A phenylalanine sits midway along the helical binding site on this target, cingulin from Streptococcus (possibly a single domain of it). Other hydrophobic side chains lie near its ring, with charged and polar ones around them. The binder is a 67-residue miniprotein.

Target sequence: MRSAMEQIFRLEEKYKQELKKIEQVEEALDSMRLDARRKTDLLSEQLLYYSRNHSTDEIYRAVSKMNDNMEQFDLSFRKFFDALSEEREEITAKYRKDLDRLEDEYYKRRKAENSQV

Starting binder: MTRKEVLEAVKKAKDAEEALELVVDFYESQGYDDLAEDARRFYDVAEEHGLSKRAIKALIKELIEDD

Every structure here, like every gain or loss in binding, is a computational estimate rather than a measurement. Each variant makes swaps in the parent sequence, the best binder so far. Residues belong to the binder unless marked as the target's.

## Variant 1: L63D

L63, in helix 4, rests against that phenylalanine, target F80. True or false: L63D would cost the binder some predicted binding.

Prediction: True, much is lost. The variant has no reliable bound position, probably because aspartate puts a charge where leucine covered a nonpolar ring. The starting binder remains the parent sequence.

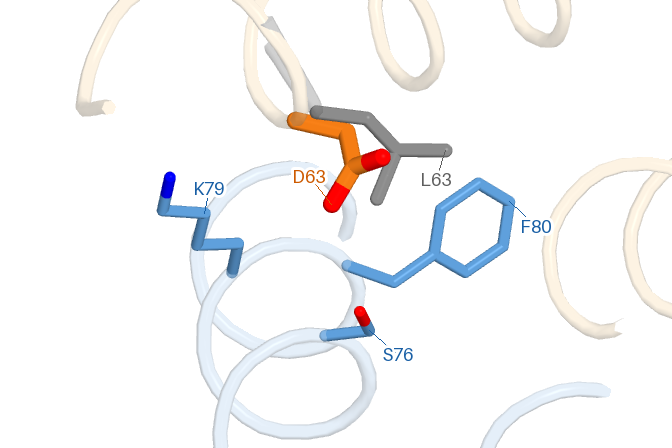
L63D overlaid on the parent pose, with the old side chain gray, the new one orange and target S76, K79 and F80 blue. The close-ups each come from a single predicted structure, whose polar contacts are dashed; the description keeps to bonds found in a majority of the models.

## Variant 2: A55E

A55, in helix 4, touches target E87. What is the net effect of A55E on modelled binding?

Prediction: A large net loss. The new contacts are uncertain, but glutamate may crowd a small space while bringing like charges together.

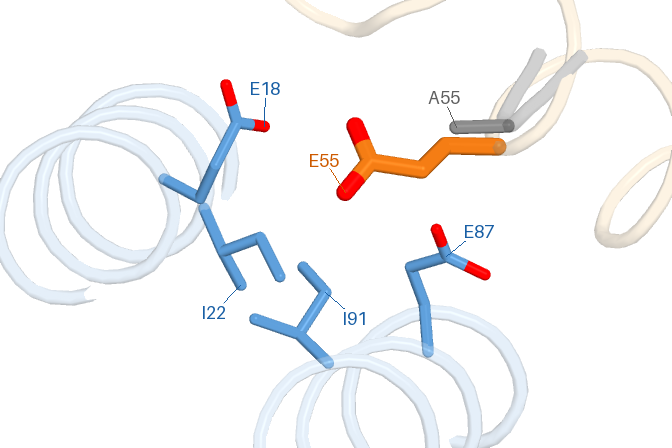
A55E overlaid on the parent pose, near target I22, E87 and I91.

## Variant 3: L35Y, F42P, R54K, L59P

In helix 3, L35 meets target Q72, and F42 nestles among target L29, F73, S76, F77 and F80. In helix 4, R54 forms a salt bridge with target E87, and L59 covers target F80, A83 and L84. Judge these four swaps: does predicted binding drop?

Prediction: Yes, steeply. No convincing complex forms. Prolines could disrupt both contact helices, although no single swap can be blamed.

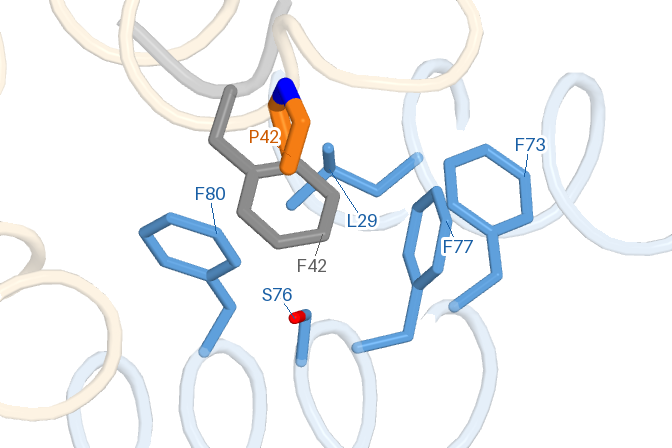
F42P with target L29, F73, S76, F77 and F80.

## Variant 4: D34L, I60E, E62G, L63E

D34 grazes target N69, and I60 grazes target F80, which L63 contacts more fully. E62 lies against target A83, near the like charge of target E86. Would ordering this variant give a better predicted binder?

Prediction: No, a far worse one. Its placement is unresolved. Two new charges near target F80 may hurt, and glycine may loosen helix 4.

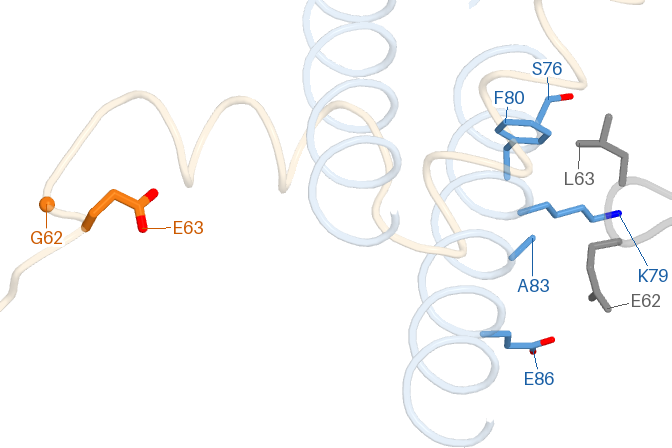
L63E and E62G overlaid on the parent pose, near target F80, A83 and E86.

## Variant 5: L51Y

L51, in the loop between helices 3 and 4, leans on target K21 and V25. Would L51Y be worth keeping for computed binding?

Prediction: No, binding declines sharply. There is no dependable pose to inspect, but tyrosine may be too bulky for this corner.

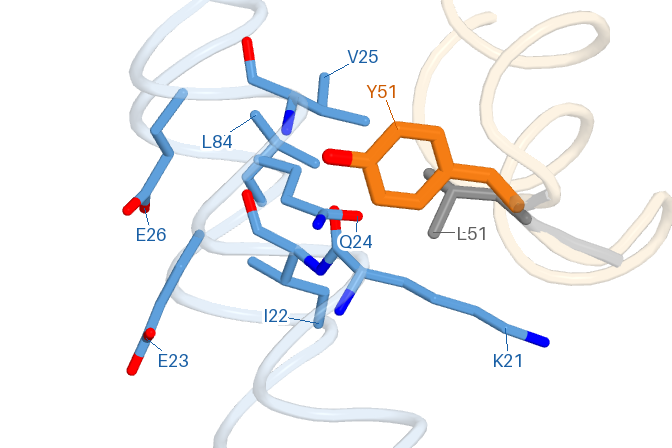
L51Y overlaid on the parent pose, near target K21, I22 and V25.

## Variant 6: F42A, A55L, E62F, L63E

F42 fills the target's hydrophobic patch, while A55, E62 and L63 touch target E87, A83 and F80, respectively. True or false: these swaps would cost some predicted binding.

Prediction: True, binding is lost. The contacts cannot be assigned, though F42A and L63E plausibly strip nonpolar cover from target F80.

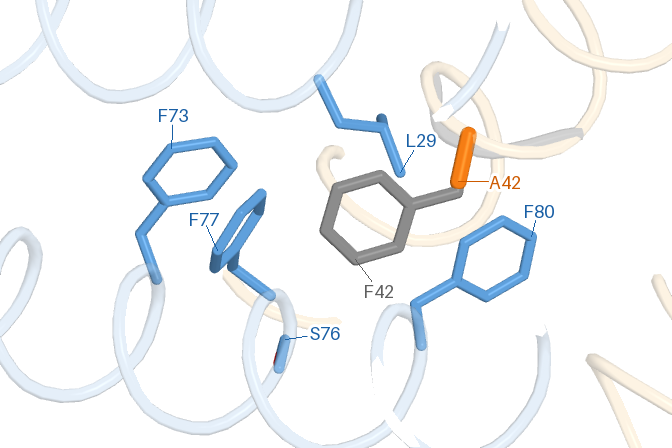
F42A overlaid on the parent pose, among target L29, F73, F77 and F80.

## Variant 7: H49Y

H49, at the end of helix 3, lies against target Q24 and V25. What is the net effect of H49Y on modelled binding?

Prediction: A large net loss. The binder finds no clear seat, so contacts do not explain the result. The larger ring may be hard to accommodate in this particular sequence.

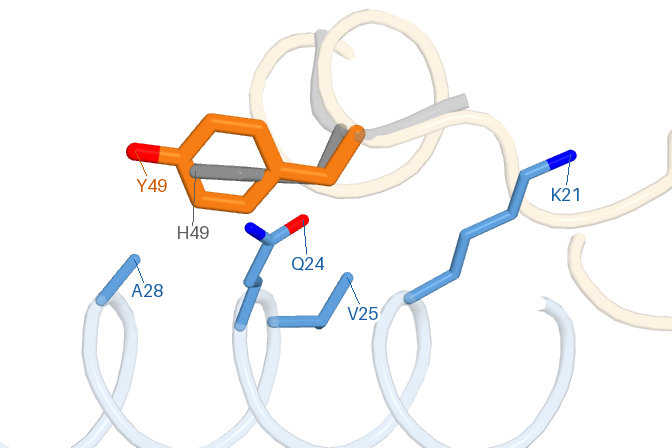
H49Y with target K21, Q24, V25 and A28.

## Variant 8: L35Y, A46F, L59W, E62H

L35 touches target Q72, and A46 only brushes target V25 and F80. L59 covers target F80, A83 and L84, with E62 also on target A83. Judge this variant: does computed binding drop?

Prediction: Yes, it drops a long way. No trustworthy arrangement emerges. Four new ring-bearing side chains may overfill the interface.

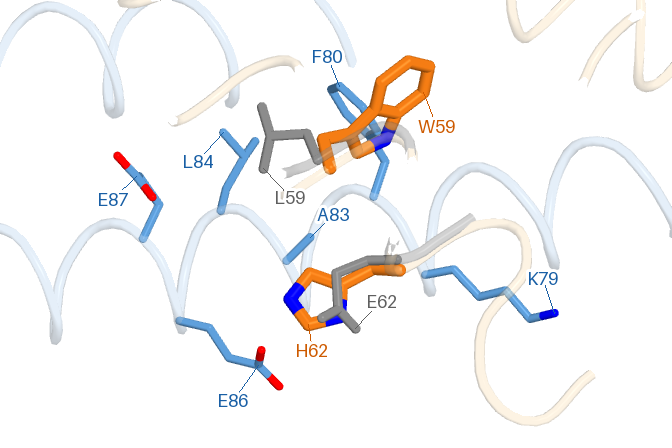
E62H and L59W overlaid on the parent pose, near target F80, A83, L84 and E86.

## Variant 9: L63P

L63 reaches target F80 from late in helix 4. Would ordering L63P give a better predicted binder?

Prediction: No, a much worse one. The bound geometry is unclear. Proline lacks leucine's reach and cannot donate a backbone hydrogen bond, so both packing and helix probably suffer.

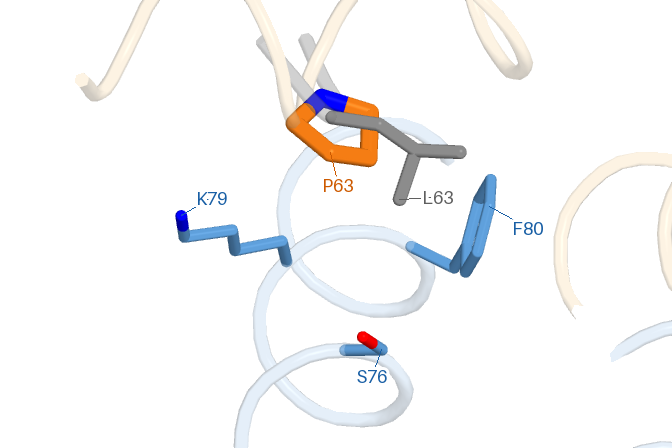
L63P with target S76, K79 and F80.

## Variant 10: R3E, F42N, E62N, L63R

R3, in helix 1, and E62 sit near like charges, target K79 and E86 respectively. F42 and L63 both contact target F80. Would these swaps be worth keeping for modelled binding?

Prediction: No, binding declines heavily. The variant cannot be placed with confidence. Any relief of repulsion seems outweighed by making two hydrophobic positions polar.

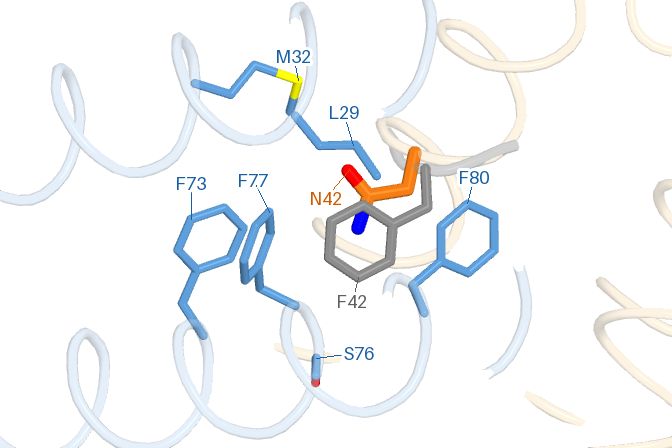
F42N overlaid on the parent pose, among target L29, F73, F77 and F80.

## Variant 11: D38L

D38, in helix 3, sits against target F73. True or false: D38L would cost the binder some predicted binding.

Prediction: True, binding is lost. Leucine would seem a natural partner for an aromatic ring, and without a reliable pose the loss is unexplained. The swap's effect may depend on its neighbours.

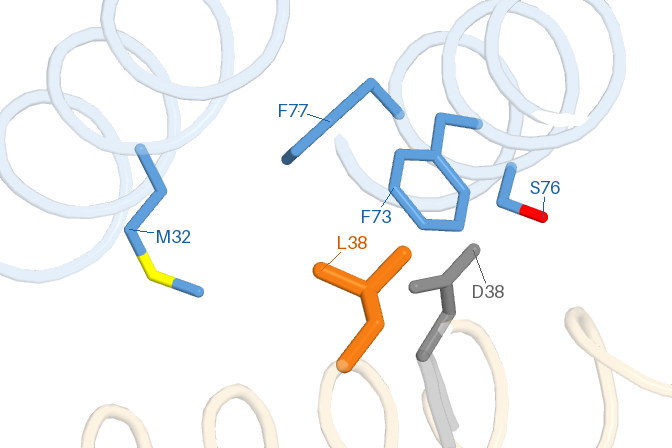
D38L with target M32, F73, S76 and F77.

## Variant 12: A55L

A55 offers target E87 just a methyl group. What is the net effect of A55L on computed binding?

Prediction: A large net loss. The new contacts are undetermined, but since neutral leucine and charged glutamate both fare badly, limited room is the likeliest shared cause.

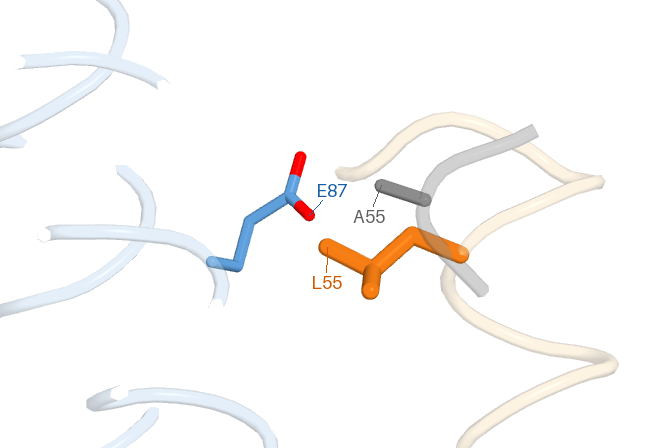
A55L with target E87.

## Variant 13: L35P, D38E, F42L, L59Q

L35 and D38 meet target Q72 and F73, respectively, while F42 and L59 share target F80. Judge this variant: does predicted binding drop?

Prediction: Yes, severely. The complex is poorly defined. Proline may distort helix 3 and glutamine may weaken hydrophobic packing, but the effects cannot be separated.

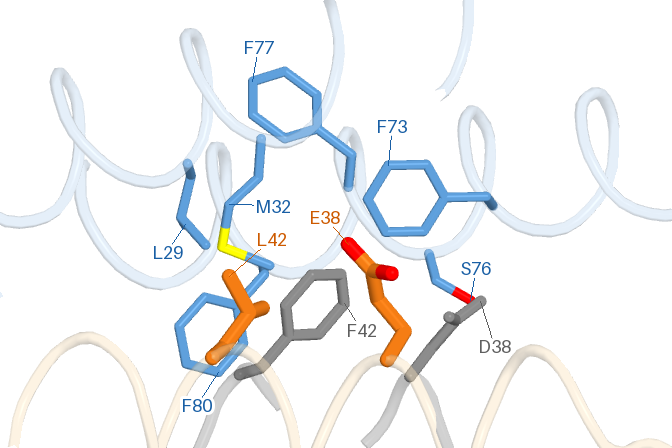
F42L and D38E overlaid on the parent pose, near target L29, F73, F77 and F80.

## Variant 14: D34S, D38I, G50R, L59H

D34 and the loop's G50 lightly touch target N69 and K21, respectively. D38 meets target F73, and L59 covers target F80, A83 and L84. Would ordering this variant give a better modelled binder?

Prediction: No, a far worse one. It adopts no definite pose. Arginine could repel target K21, and histidine may be too polar to replace L59.

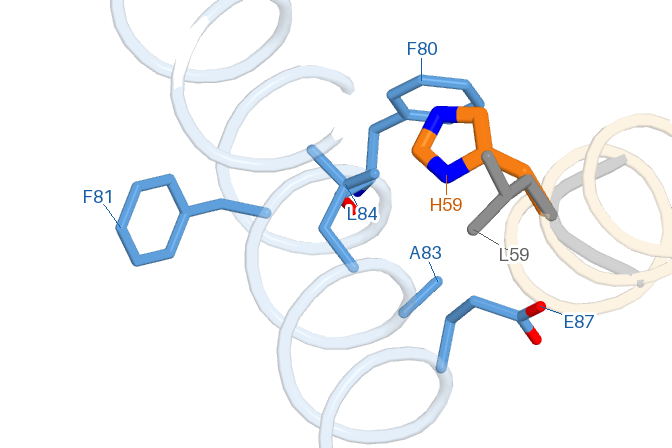
L59H overlaid on the parent pose, near target F80, A83 and L84.

## Variant 15: L35S, R41L, F42T, V45W

Along helix 3, L35 touches target Q72, R41 target M32, F42 the target's hydrophobic patch, and V45 target L29 and M32. Would these swaps be worth keeping for predicted binding?

Prediction: No, binding declines greatly. How the variant would dock is uncertain. Threonine may leave a hollow while tryptophan crowds the next turn.

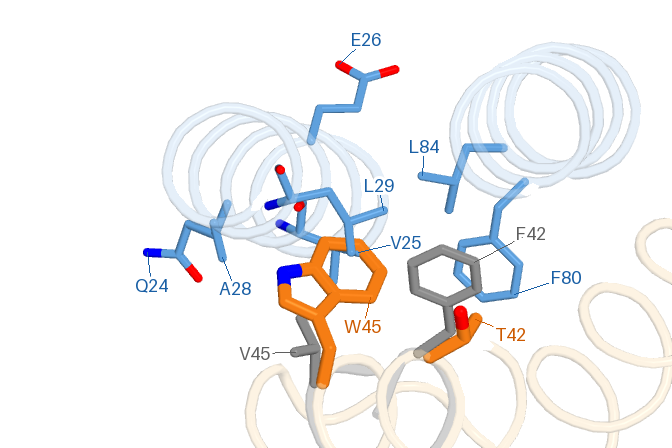
V45W and F42T overlaid on the parent pose, near target V25, A28, L29 and F80.

## Variant 16: L63A

L63 lays its branched side chain on target F80. True or false: trimming it with L63A would cost some computed binding.

Prediction: True, a great deal is lost. No firm pose results. Alanine is uncharged and suits helices, which suggests that leucine's nonpolar bulk itself matters.

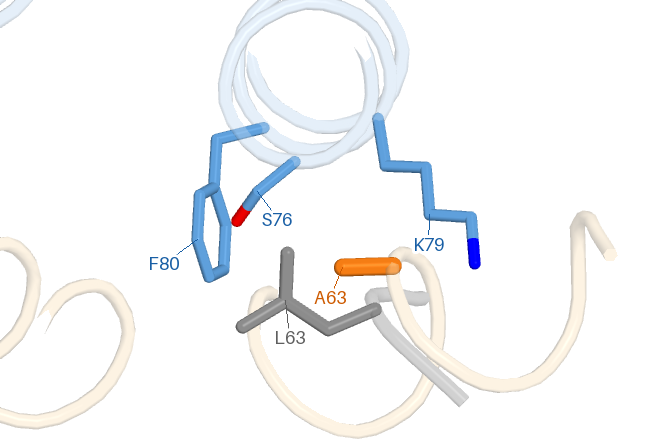
L63A overlaid on the parent pose, near target S76, K79 and F80.

## Variant 17: D34N

D34, early in helix 3, makes only glancing contact with target N69. What is the net effect of D34N on modelled binding?

Prediction: A large net gain. N34 still only grazes target N69, so contacts do not account for it. Removing a charge from this acidic stretch may steady the helix. Leucine and serine also removed that charge, but their accompanying swaps could have masked a benefit. D34N enters the parent sequence.

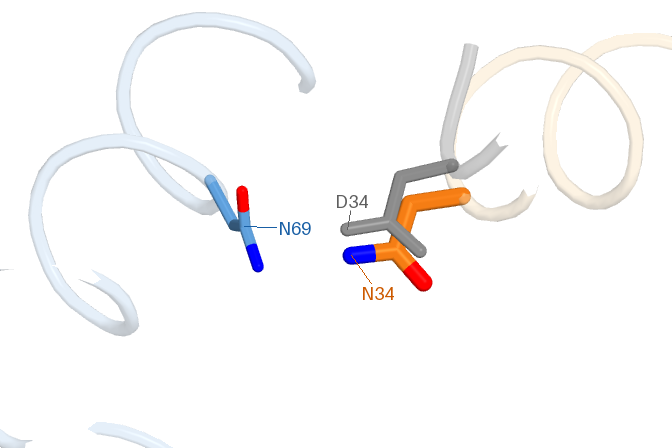
D34N with target N69.

## Variant 18: D38L, F42M, H49Y, E62R

In the new parent sequence, D38 touches target F73, and F42 contacts target L29, M32, F73, S76, F77 and F80. H49 meets target Q24 and V25, while E62 rests on target A83 near target E86. Judge this variant: does predicted binding drop?

Prediction: No, it climbs substantially. L38 spans target F73 and F77, M42 retains target L29, S76, F77 and F80, and Y49 keeps histidine's partners. R62 lies against target K79 and A83 and forms a salt bridge with target E86. N34 now packs against target N69 and F73, and L35 also reaches target F73.

Turning repulsion into attraction plausibly helps, and flexible methionine may make room for L38. No swap can take sole credit. D38L and H49Y each lowered predicted binding alone in the starting binder, so they either behave differently here or are outweighed. All four swaps are carried forward.

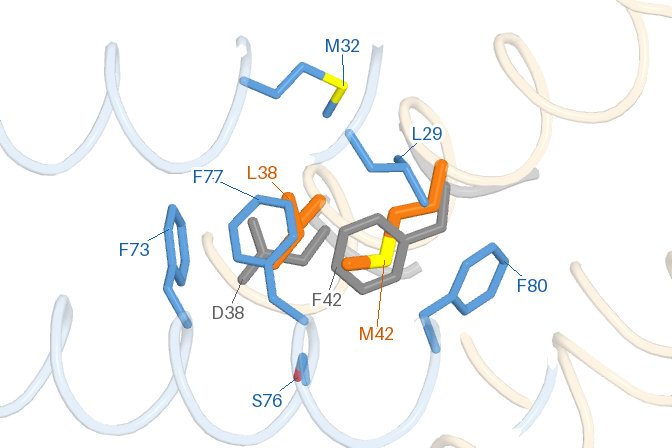
F42M and D38L with target L29, M32, F73, S76, F77 and F80.

## What the predictions favor

The best design overall combines D34N, D38L, F42M, H49Y and E62R. It has a confidently modelled interface and is predicted to bind far better than the start.

Final binder: MTRKEVLEAVKKAKDAEEALELVVDFYESQGYDNLAELARRMYDVAEEYGLSKRAIKALIKRLIEDD

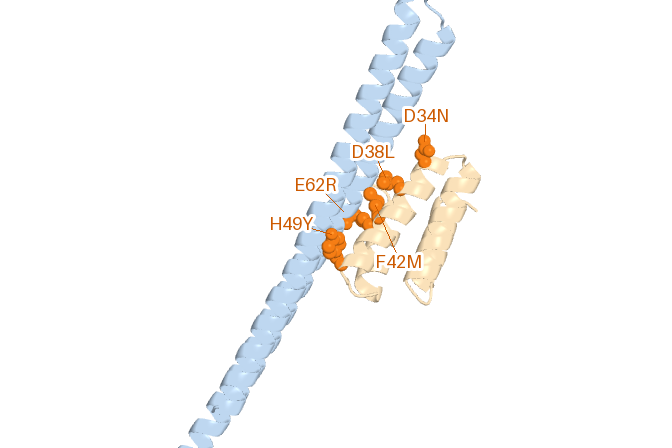
The whole final complex, with the target pale blue, the binder pale orange and side chains that differ from the start as orange spheres.

The predictions favor two intact helices laying medium-sized hydrophobic side chains across the target's phenylalanines. M42, L59, I60 and L63 surround target F80, L35 and L38 cover target F73, and V45 and L51 extend the contact to target V25. Single swaps most directly support leucine at 63 and 51 and a small residue at 55. Positions 42 and 59 changed only alongside others, so their preferences are less certain.

At the rim, the predictions favor neutral asparagine at 34, which hydrogen-bonds to target N69 in the final model, and complementary charges: R54 with target E87 and E90, R62 with target E86, and D67 with target K79.

They disfavor polar or much smaller replacements around target F80, extra bulk at 51 or 55, and proline in the contact helices. Leucine at 38 and tyrosine at 49 are supported only as part of the final combination.